The binder covered a mostly helical patch on the archaeal small ribosomal subunit protein eS17. Leucine and isoleucine side chains formed the middle of this surface, bordered by a tyrosine, a loop histidine, and several lysines and aspartates. The binder, a 91-residue minibinder, met it with its first two helices and the loop between them.

Target sequence: MGNIRSQKIKRTSKELVAKYHQHLSTDFDKNKILVNKLTNVGSKRMRNRIAGYVTRIMVQIKDGKVQVIEKLAVGGATQFK

Starting binder sequence: PSAVDEFLRLARAAYELILSIEANPSEQSAQLLREAFSGAIGLVQELSDKLAHDDSPKAERVKALQRQMLKAAEDGDNERFLEIMKELLQQ

This is the structural model for those sequences.
Amino acid sequence: MGNIRSQKIKRTSKELVAKYHQHLSTDFDKNKILVNKLTNVGSKRMRNRIAGYVTRIMVQIKDGKVQVIEKLAVGGATQFK
Amino acid sequence: PSAVDEFLRLARAAYELILSIEANPSEQSAQLLREAFSGAIGLVQELSDKLAHDDSPKAERVKALQRQMLKAAEDGDNERFLEIMKELLQQ
């Protein structure tokens, strides 16, 4: 069970992956650069946590455990499977 | 890890990110390249404070390349910025 801050990190991370998965990677340092430039969310600590969660999602996608599926009902967002 | 080693790790990540965006074009590429270059320039700018008191030969070589990178960024010469960055990563 996550708190409100943890839920915001997860939601923001999924939105970034949905929009930018073609350019995100499994490398935390590369993802951190993009996350810091693409979002104004919270503090630097929160942005680092978002970059960490983004990296975890990207590893899961590379391993075939998660799929990025475009969700037509959510404008421009890609859903996970 | 030393300040130089940390900088080189982050510089490598920025360099590889820029190359990957160039290699995988999308409708977002122009925005993402601008943001990736902005992030890379920021890393280079922050180095001045972190290495101000480091007189080691490796640090001096890195600082010399840093000055050239900042000049290229000031001139808007992205190709030269990346060329110097590639050289930096060989230090």

Each step mutated the baseline, meaning the best design so far, and was compared with it. All structures described here were computed, as was every gain, loss or lack of change, and none was measured.

The first step, Ser26Tyr, replaced a binder loop serine that hydrogen-bonded to target His23. Predicted affinity fell sharply, and the variant could not be placed on the target with confidence. A bulky, rigid ring may have been hard to accommodate where the two loops met.

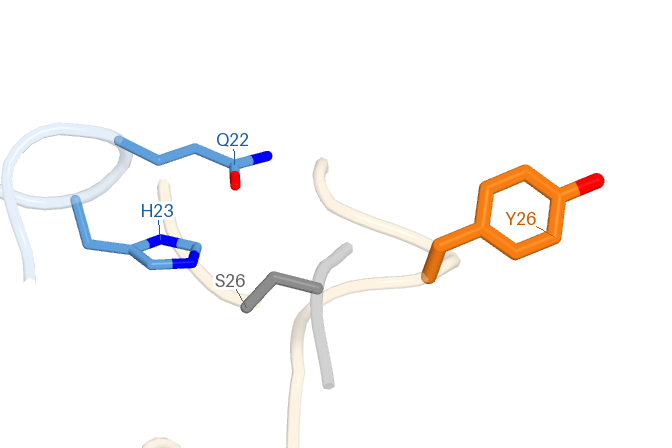
Ser26Tyr is laid onto the baseline pose, with the old side chain gray, the new one orange, and target Gln22 and His23 blue. Only one of the repeated predictions is pictured each time, with dashes for its possible hydrogen bonds; the description keeps to bonds found in a majority of the models.

Gln28Pro and Gly39Ala came next, both in the binder's second helix. Gln28 had rested against target Tyr20, while Gly39 only grazed target Ile33 and Lys37. The pair brought a large fall in predicted affinity and left no reliable pose. Proline lacks a backbone amide hydrogen and alanine needs more room than glycine, so either could have disturbed the fit.

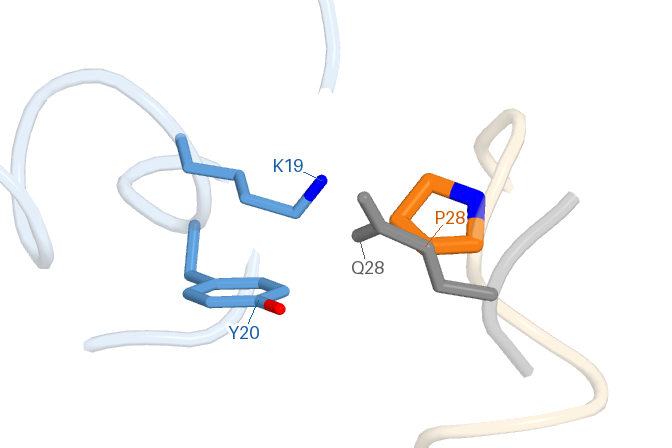
Gln28Pro is shown with target Lys19 and Tyr20.

Ser29Thr and Glu35Tyr altered the same helix, where Ser29 brushed target His23 and Glu35 lay against target Lys37. Predicted affinity fell steeply, and the binder's placement became uncertain. Both replacements added bulk, making crowding a plausible cause, though neither was tested alone.

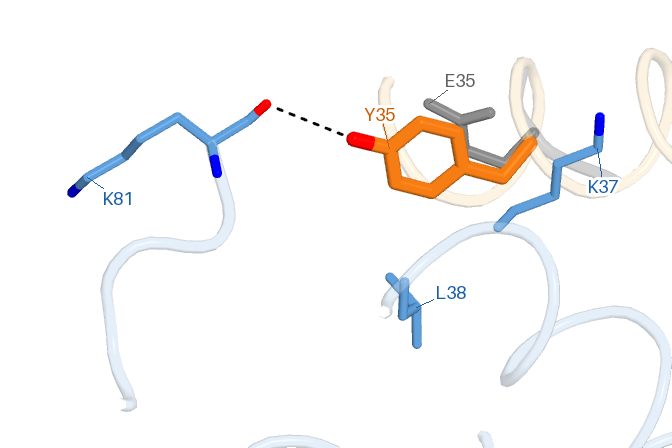
Glu35Tyr appears with target Lys37, Leu38 and Lys81.

Ile21Arg changed a first-helix residue that leaned on target His23. Predicted affinity fell far below the baseline, with no dependable model of the complex. A long, charged side chain was probably a poor substitute for compact nonpolar surface beside the histidine ring.

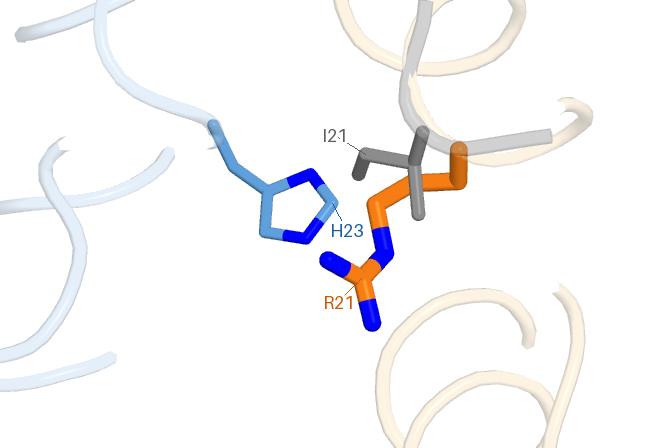
Ile21Arg is overlaid on the baseline pose beside target His23.

Ala14Val, also in the first helix, enlarged a residue in glancing contact with target Ile33. The result was a large fall in predicted affinity and no convincing bound arrangement. Valine branches close to the backbone and favors helices less than alanine does, so it may have crowded the interface or unsettled the helix.

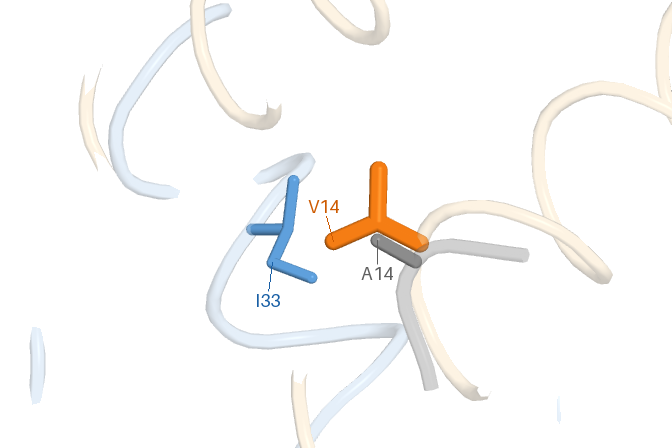
Ala14Val is shown next to target Ile33.

Leu32Arg was paired with Asn78Asp. Binder Leu32 nestled among target Tyr20, His23 and Leu38, whereas Asn78, in the fourth helix, had no consistent target partner. Predicted affinity fell, and no clear pose emerged. The cost of burying a charge among aromatic and aliphatic side chains was the likeliest reason, although Asn78Asp could have contributed.

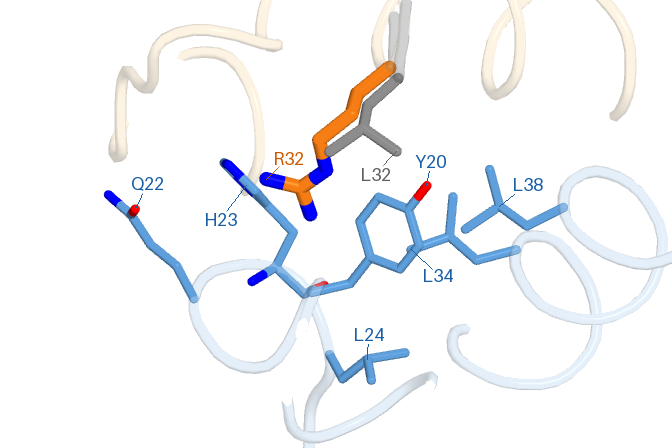
Leu32Arg is laid onto the baseline pose among target residues including Tyr20, His23, Leu34 and Leu38.

Glu35Ala and Leu43Ile followed in the second helix. Glu35 had lain against target Lys37, and Leu43 had made no persistent contact. Predicted affinity rose, and both mutations were carried forward. Ala35 packed against target Lys37 and Leu38, and Ile43 reached target Ile33. Binder Gln31 gained a hydrogen bond to target Tyr20 and contact with Leu38, and binder Ser38 settled against target Lys37, although binder Ala13 lost touch with target Lys30. Together, the mutations seem to have let the second helix sit closer to the target.

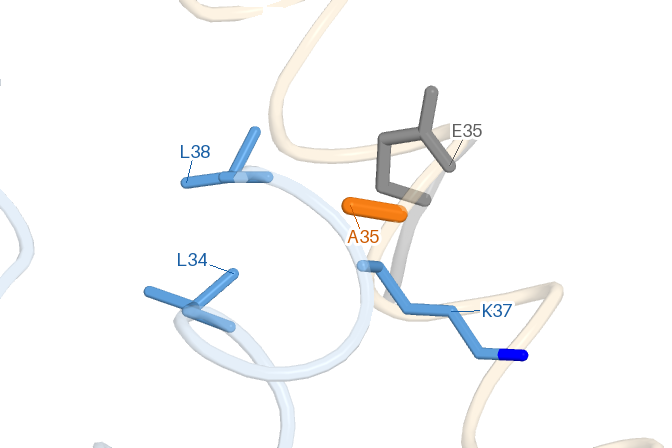
Glu35Ala is shown with target Leu34, Lys37 and Leu38.

The next step combined Leu10Val with Leu47Tyr. Leu10, in the first helix, had touched target Asp29, while Leu47, in the second, had no regular partner on the target. This variant rose in predicted affinity and became the baseline. Neither new side chain made lasting target contact, and binder Ala35 no longer reached target Leu38, so the contacts did not explain the gain.

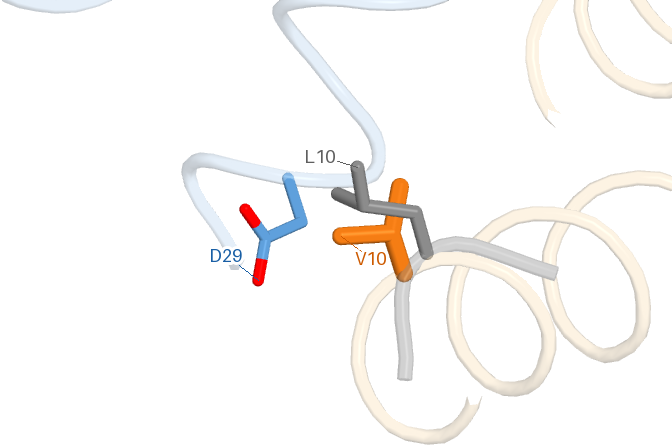
Leu10Val appears with target Asp29.

Arg9Lys and Leu17Gln both changed the first helix. Arg9 formed a salt bridge with target Asp29, and Leu17 sat against target Lys30, Ile33 and Leu34. A steep fall in predicted affinity followed, with no trustworthy pose. Glutamine probably suited the hydrophobic patch poorly, and lysine may not have reproduced arginine's salt-bridge geometry.

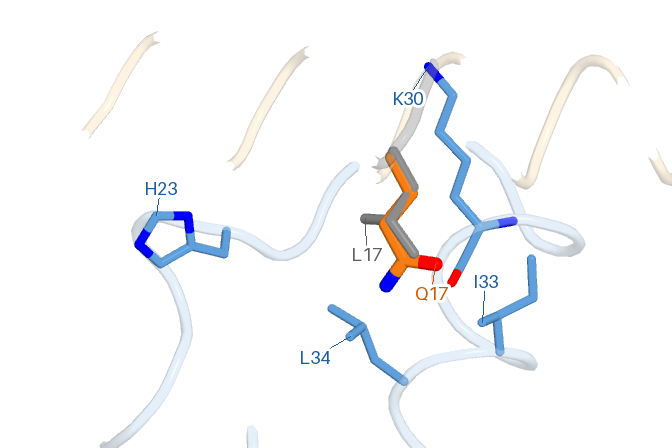
Leu17Gln is overlaid on the baseline pose with target His23, Lys30, Ile33 and Leu34.

Arg12Ser replaced a first-helix residue without stable target contact, and Ser26Thr, made alongside it, replaced the hydrogen-bond partner of target His23. Predicted affinity held about level, so the baseline stayed. Thr26 kept the hydrogen bond and also pressed against the histidine. Elsewhere, binder Ala13, Ile21 and Gln28 gained contacts, while Leu17 parted from target Lys30. Threonine's hydroxyl apparently did the same job as serine's.

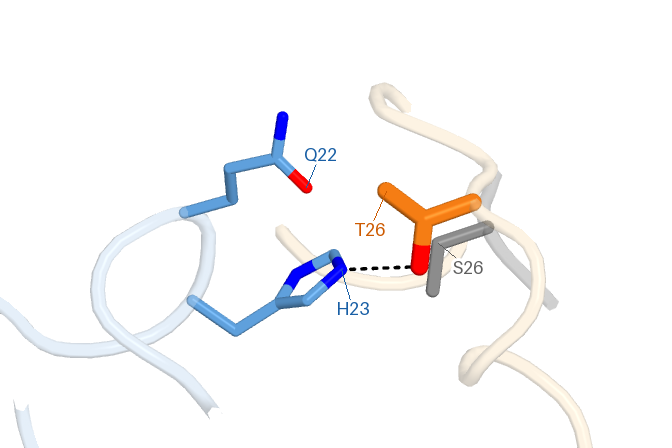
Ser26Thr is shown beside target Gln22 and His23.

Ser26Gln changed that loop serine again, this time with Gln31Val, at a residue that hydrogen-bonded to target Tyr20 and touched target Leu38. There was little change in predicted affinity, and neither mutation was kept. Gln26 lay against target Gln22 and His23, while Val31 had no sustained target contact. Binder Leu17 again left target Lys30, but new packing by binder Ala13, Ile21 and Gln28 may have offset the losses.

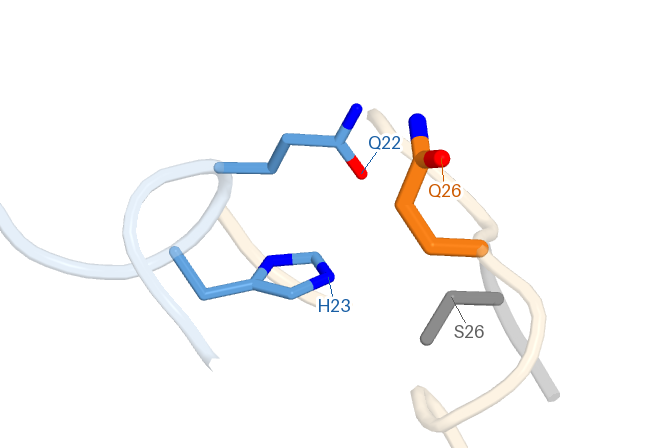
Ser26Gln appears beside target Gln22 and His23.

Pro1Met and Gly39Ala were then made together. Pro1, at the binder's amino terminus, had no consistent contact, and Gly39 skimmed target Ile33 and Lys37. Predicted affinity fell a long way, and the binding arrangement was unresolved. Location made Gly39Ala the stronger suspect, though this pair could not establish that.

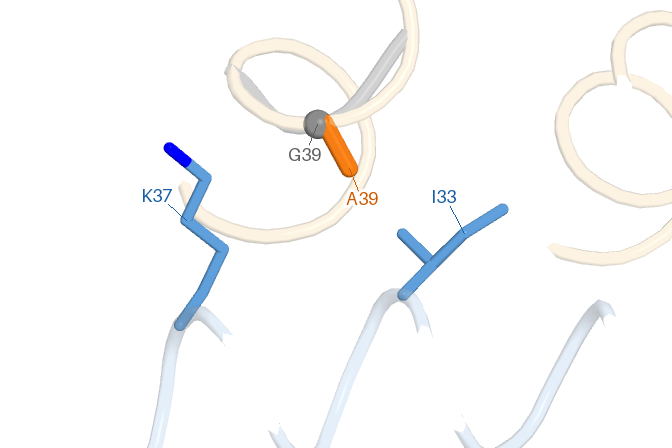
Gly39Ala is laid onto the baseline pose near target Ile33 and Lys37.

Asn24Ser shortened a binder loop residue that lightly touched target Gln22 and His23. Predicted affinity rose, and the mutation joined the baseline. Ser24 touched those residues just as lightly, but binder Gln28 gained a hydrogen bond to the backbone of target Lys19, and binder Ala13 regained contact with target Lys30. The benefit was probably indirect, perhaps through a loop shape that better positioned the flanking helices.

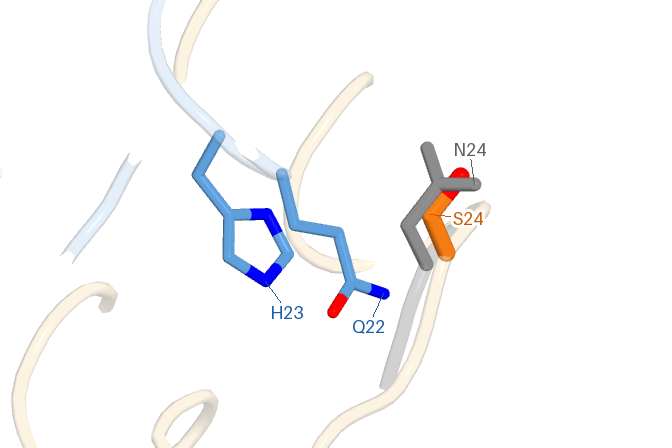
Asn24Ser is shown with target Gln22 and His23.

Glu46Gly removed a second-helix side chain that only just reached target Lys44. The fall in predicted affinity was large. Gly46 made no regular target contact, and binder Ala13 lost its packing against target Lys30. Glycine may have loosened the helix, and removing a negative charge near a lysine may have cost some attraction.

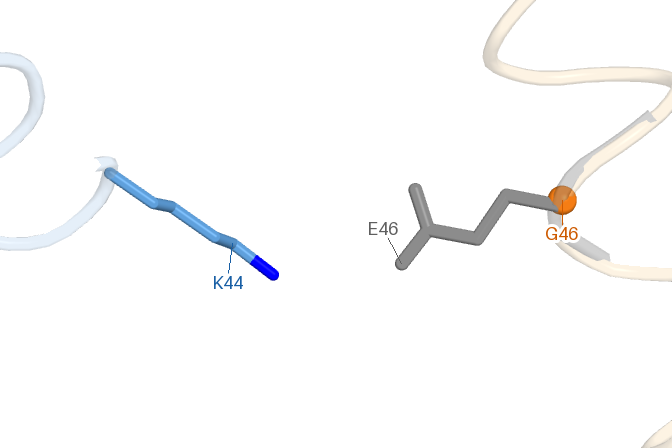
Glu46Gly appears with target Lys44.

Leu17Trp and Ser38Asp involved both interface helices. Leu17 lay on target Ile33 and Leu34, while Ser38 hydrogen-bonded to target Lys37 and rested against it. Predicted affinity fell heavily, with no credible placement of the binder. Tryptophan may have overfilled the leucine's space. Aspartate could in principle pair with lysine, but it favors helices poorly and may also have fitted badly.

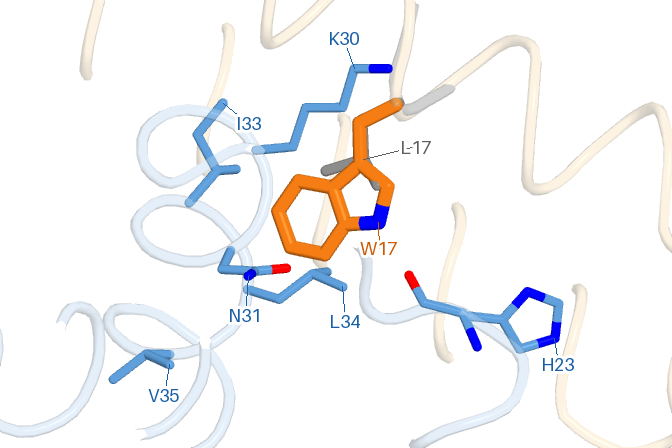
Leu17Trp is overlaid on the baseline pose among target residues including Lys30, Ile33 and Leu34.

Glu16Arg came with Ala35Asp. Binder Glu16 packed against target Lys30 and formed a salt bridge with it, despite lying near the like charge of target Asp27. Binder Ala35 touched target Lys37. Predicted affinity fell sharply, and the pose was uncertain. Arginine presumably repelled Lys30, whatever it might have gained from Asp27, while aspartate put charge where a small nonpolar group had fitted.

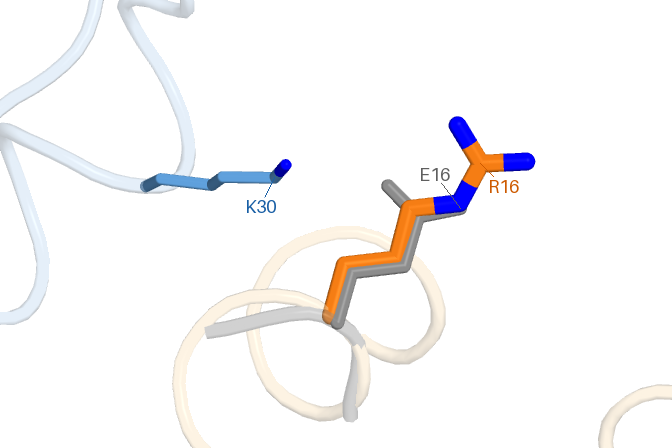
Glu16Arg is laid onto the baseline pose beside target Lys30.

Glu16Tyr and Ser38Gln next replaced the salt-bridge partner of target Lys30 and the hydrogen-bond partner of target Lys37. This variant fell far short of the baseline in predicted affinity and yielded no reliable complex. Tyrosine could not supply the negative charge, and glutamine may have been too long to preserve serine's bond. Either could account for the loss.

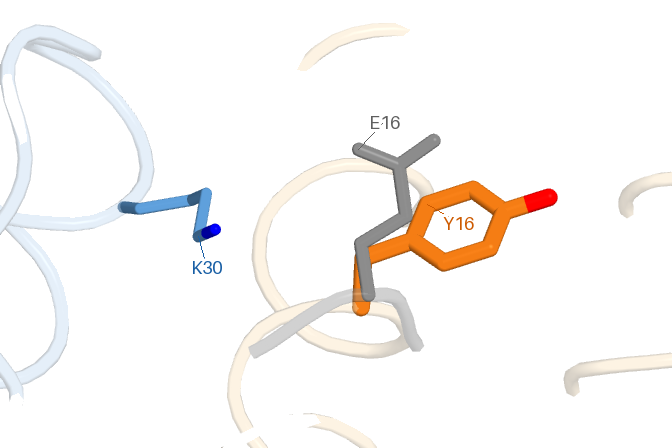
Glu16Tyr is shown with target Lys30.

Gly39Ala was then made alone, at the second-helix glycine that grazed target Ile33 and Lys37. Predicted affinity fell steeply. Ala39 packed against target Lys37, but binder Ser38 lost its own packing there, and binder Gln31 lost its hydrogen bond to target Tyr20. The added methyl group seems to have acted as a wedge between helix and target, which could also explain both earlier pairs containing this mutation.

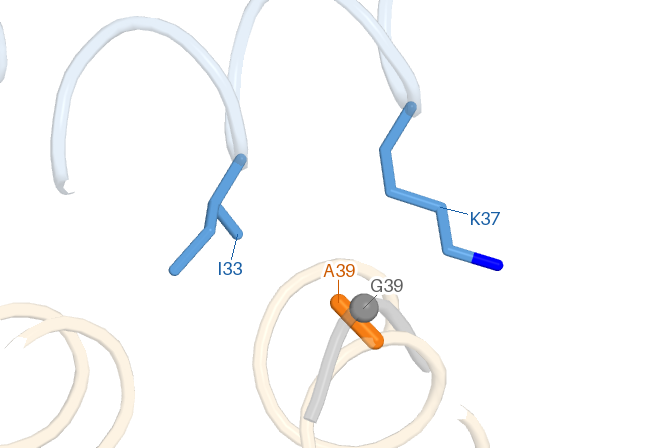
Gly39Ala appears with target Ile33 and Lys37.

Leu17Phe was combined with Glu46Asp. Binder Leu17 rested on target Ile33 and Leu34, and binder Glu46 brushed target Lys44. Predicted affinity fell by a wide margin, and the binder had no well-defined position. Hydrophobic character and charge were both conserved, which pointed to shape: the flat ring may have fitted poorly, or the shorter acid may have lost reach and weakened the helix.

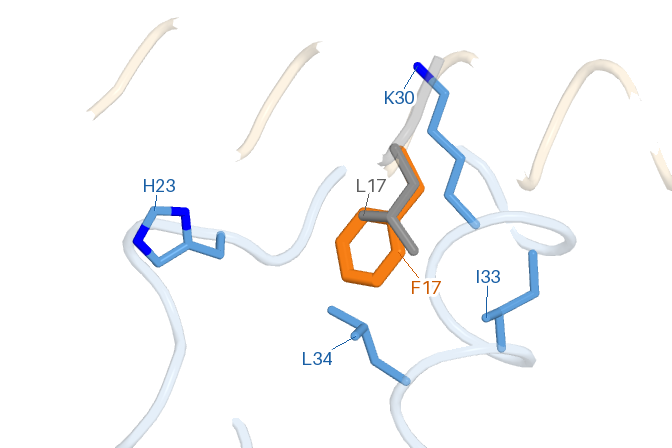
Leu17Phe is overlaid on the baseline pose with target His23, Lys30, Ile33 and Leu34.

The best design overall carried Leu10Val, Asn24Ser, Glu35Ala, Leu43Ile and Leu47Tyr. Its predicted affinity stood far above that of the starting binder, and its interface was modelled with confidence.

Final binder sequence: PSAVDEFLRVARAAYELILSIEASPSEQSAQLLRAAFSGAIGIVQEYSDKLAHDDSPKAERVKALQRQMLKAAEDGDNERFLEIMKELLQQ

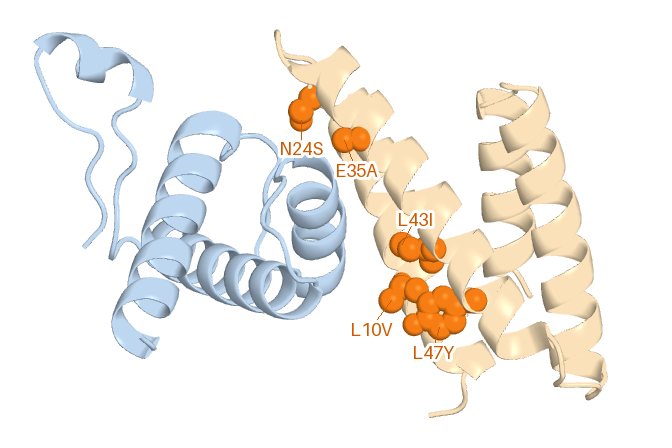
The whole final complex is shown with the target pale blue, the binder pale orange, and side chains that differ from the start as orange spheres.

For this target, the predictions favored a closely fitted aliphatic center: binder Leu17 on target Ile33 and Leu34, binder Leu32 among target Tyr20, His23 and Leu38, and binder Ile43 on target Ile33. Small residues accompanied them in the binder, namely alanine at 13, 14 and 35 and glycine at 39.

Around that center, the favored design matched polar partners. Binder Arg9 and Glu16 formed salt bridges with target Asp29 and Lys30, respectively. Hydrogen bonds ran from binder Ser26 to target His23, from Gln28 to the backbone of target Lys19, from Gln31 to target Tyr20, and from Ser38 to target Lys37. In the binder's loop, serine was preferred to asparagine at 24, and position 26 tolerated threonine or glutamine in paired mutations.

The clearest things to avoid, according to the predictions, were extra bulk at binder positions 14 and 39, arginine at 21, tyrosine at 26 and glycine at 46. Paired mutations argued, less directly, against polar or aromatic residues at 17, proline at 28, arginine at 32, tyrosine or aspartate at 35, and replacing Glu16 or Ser38. Even binder residues that scarcely met the target, such as Ala14 and Gly39, needed to stay small for predicted affinity to hold.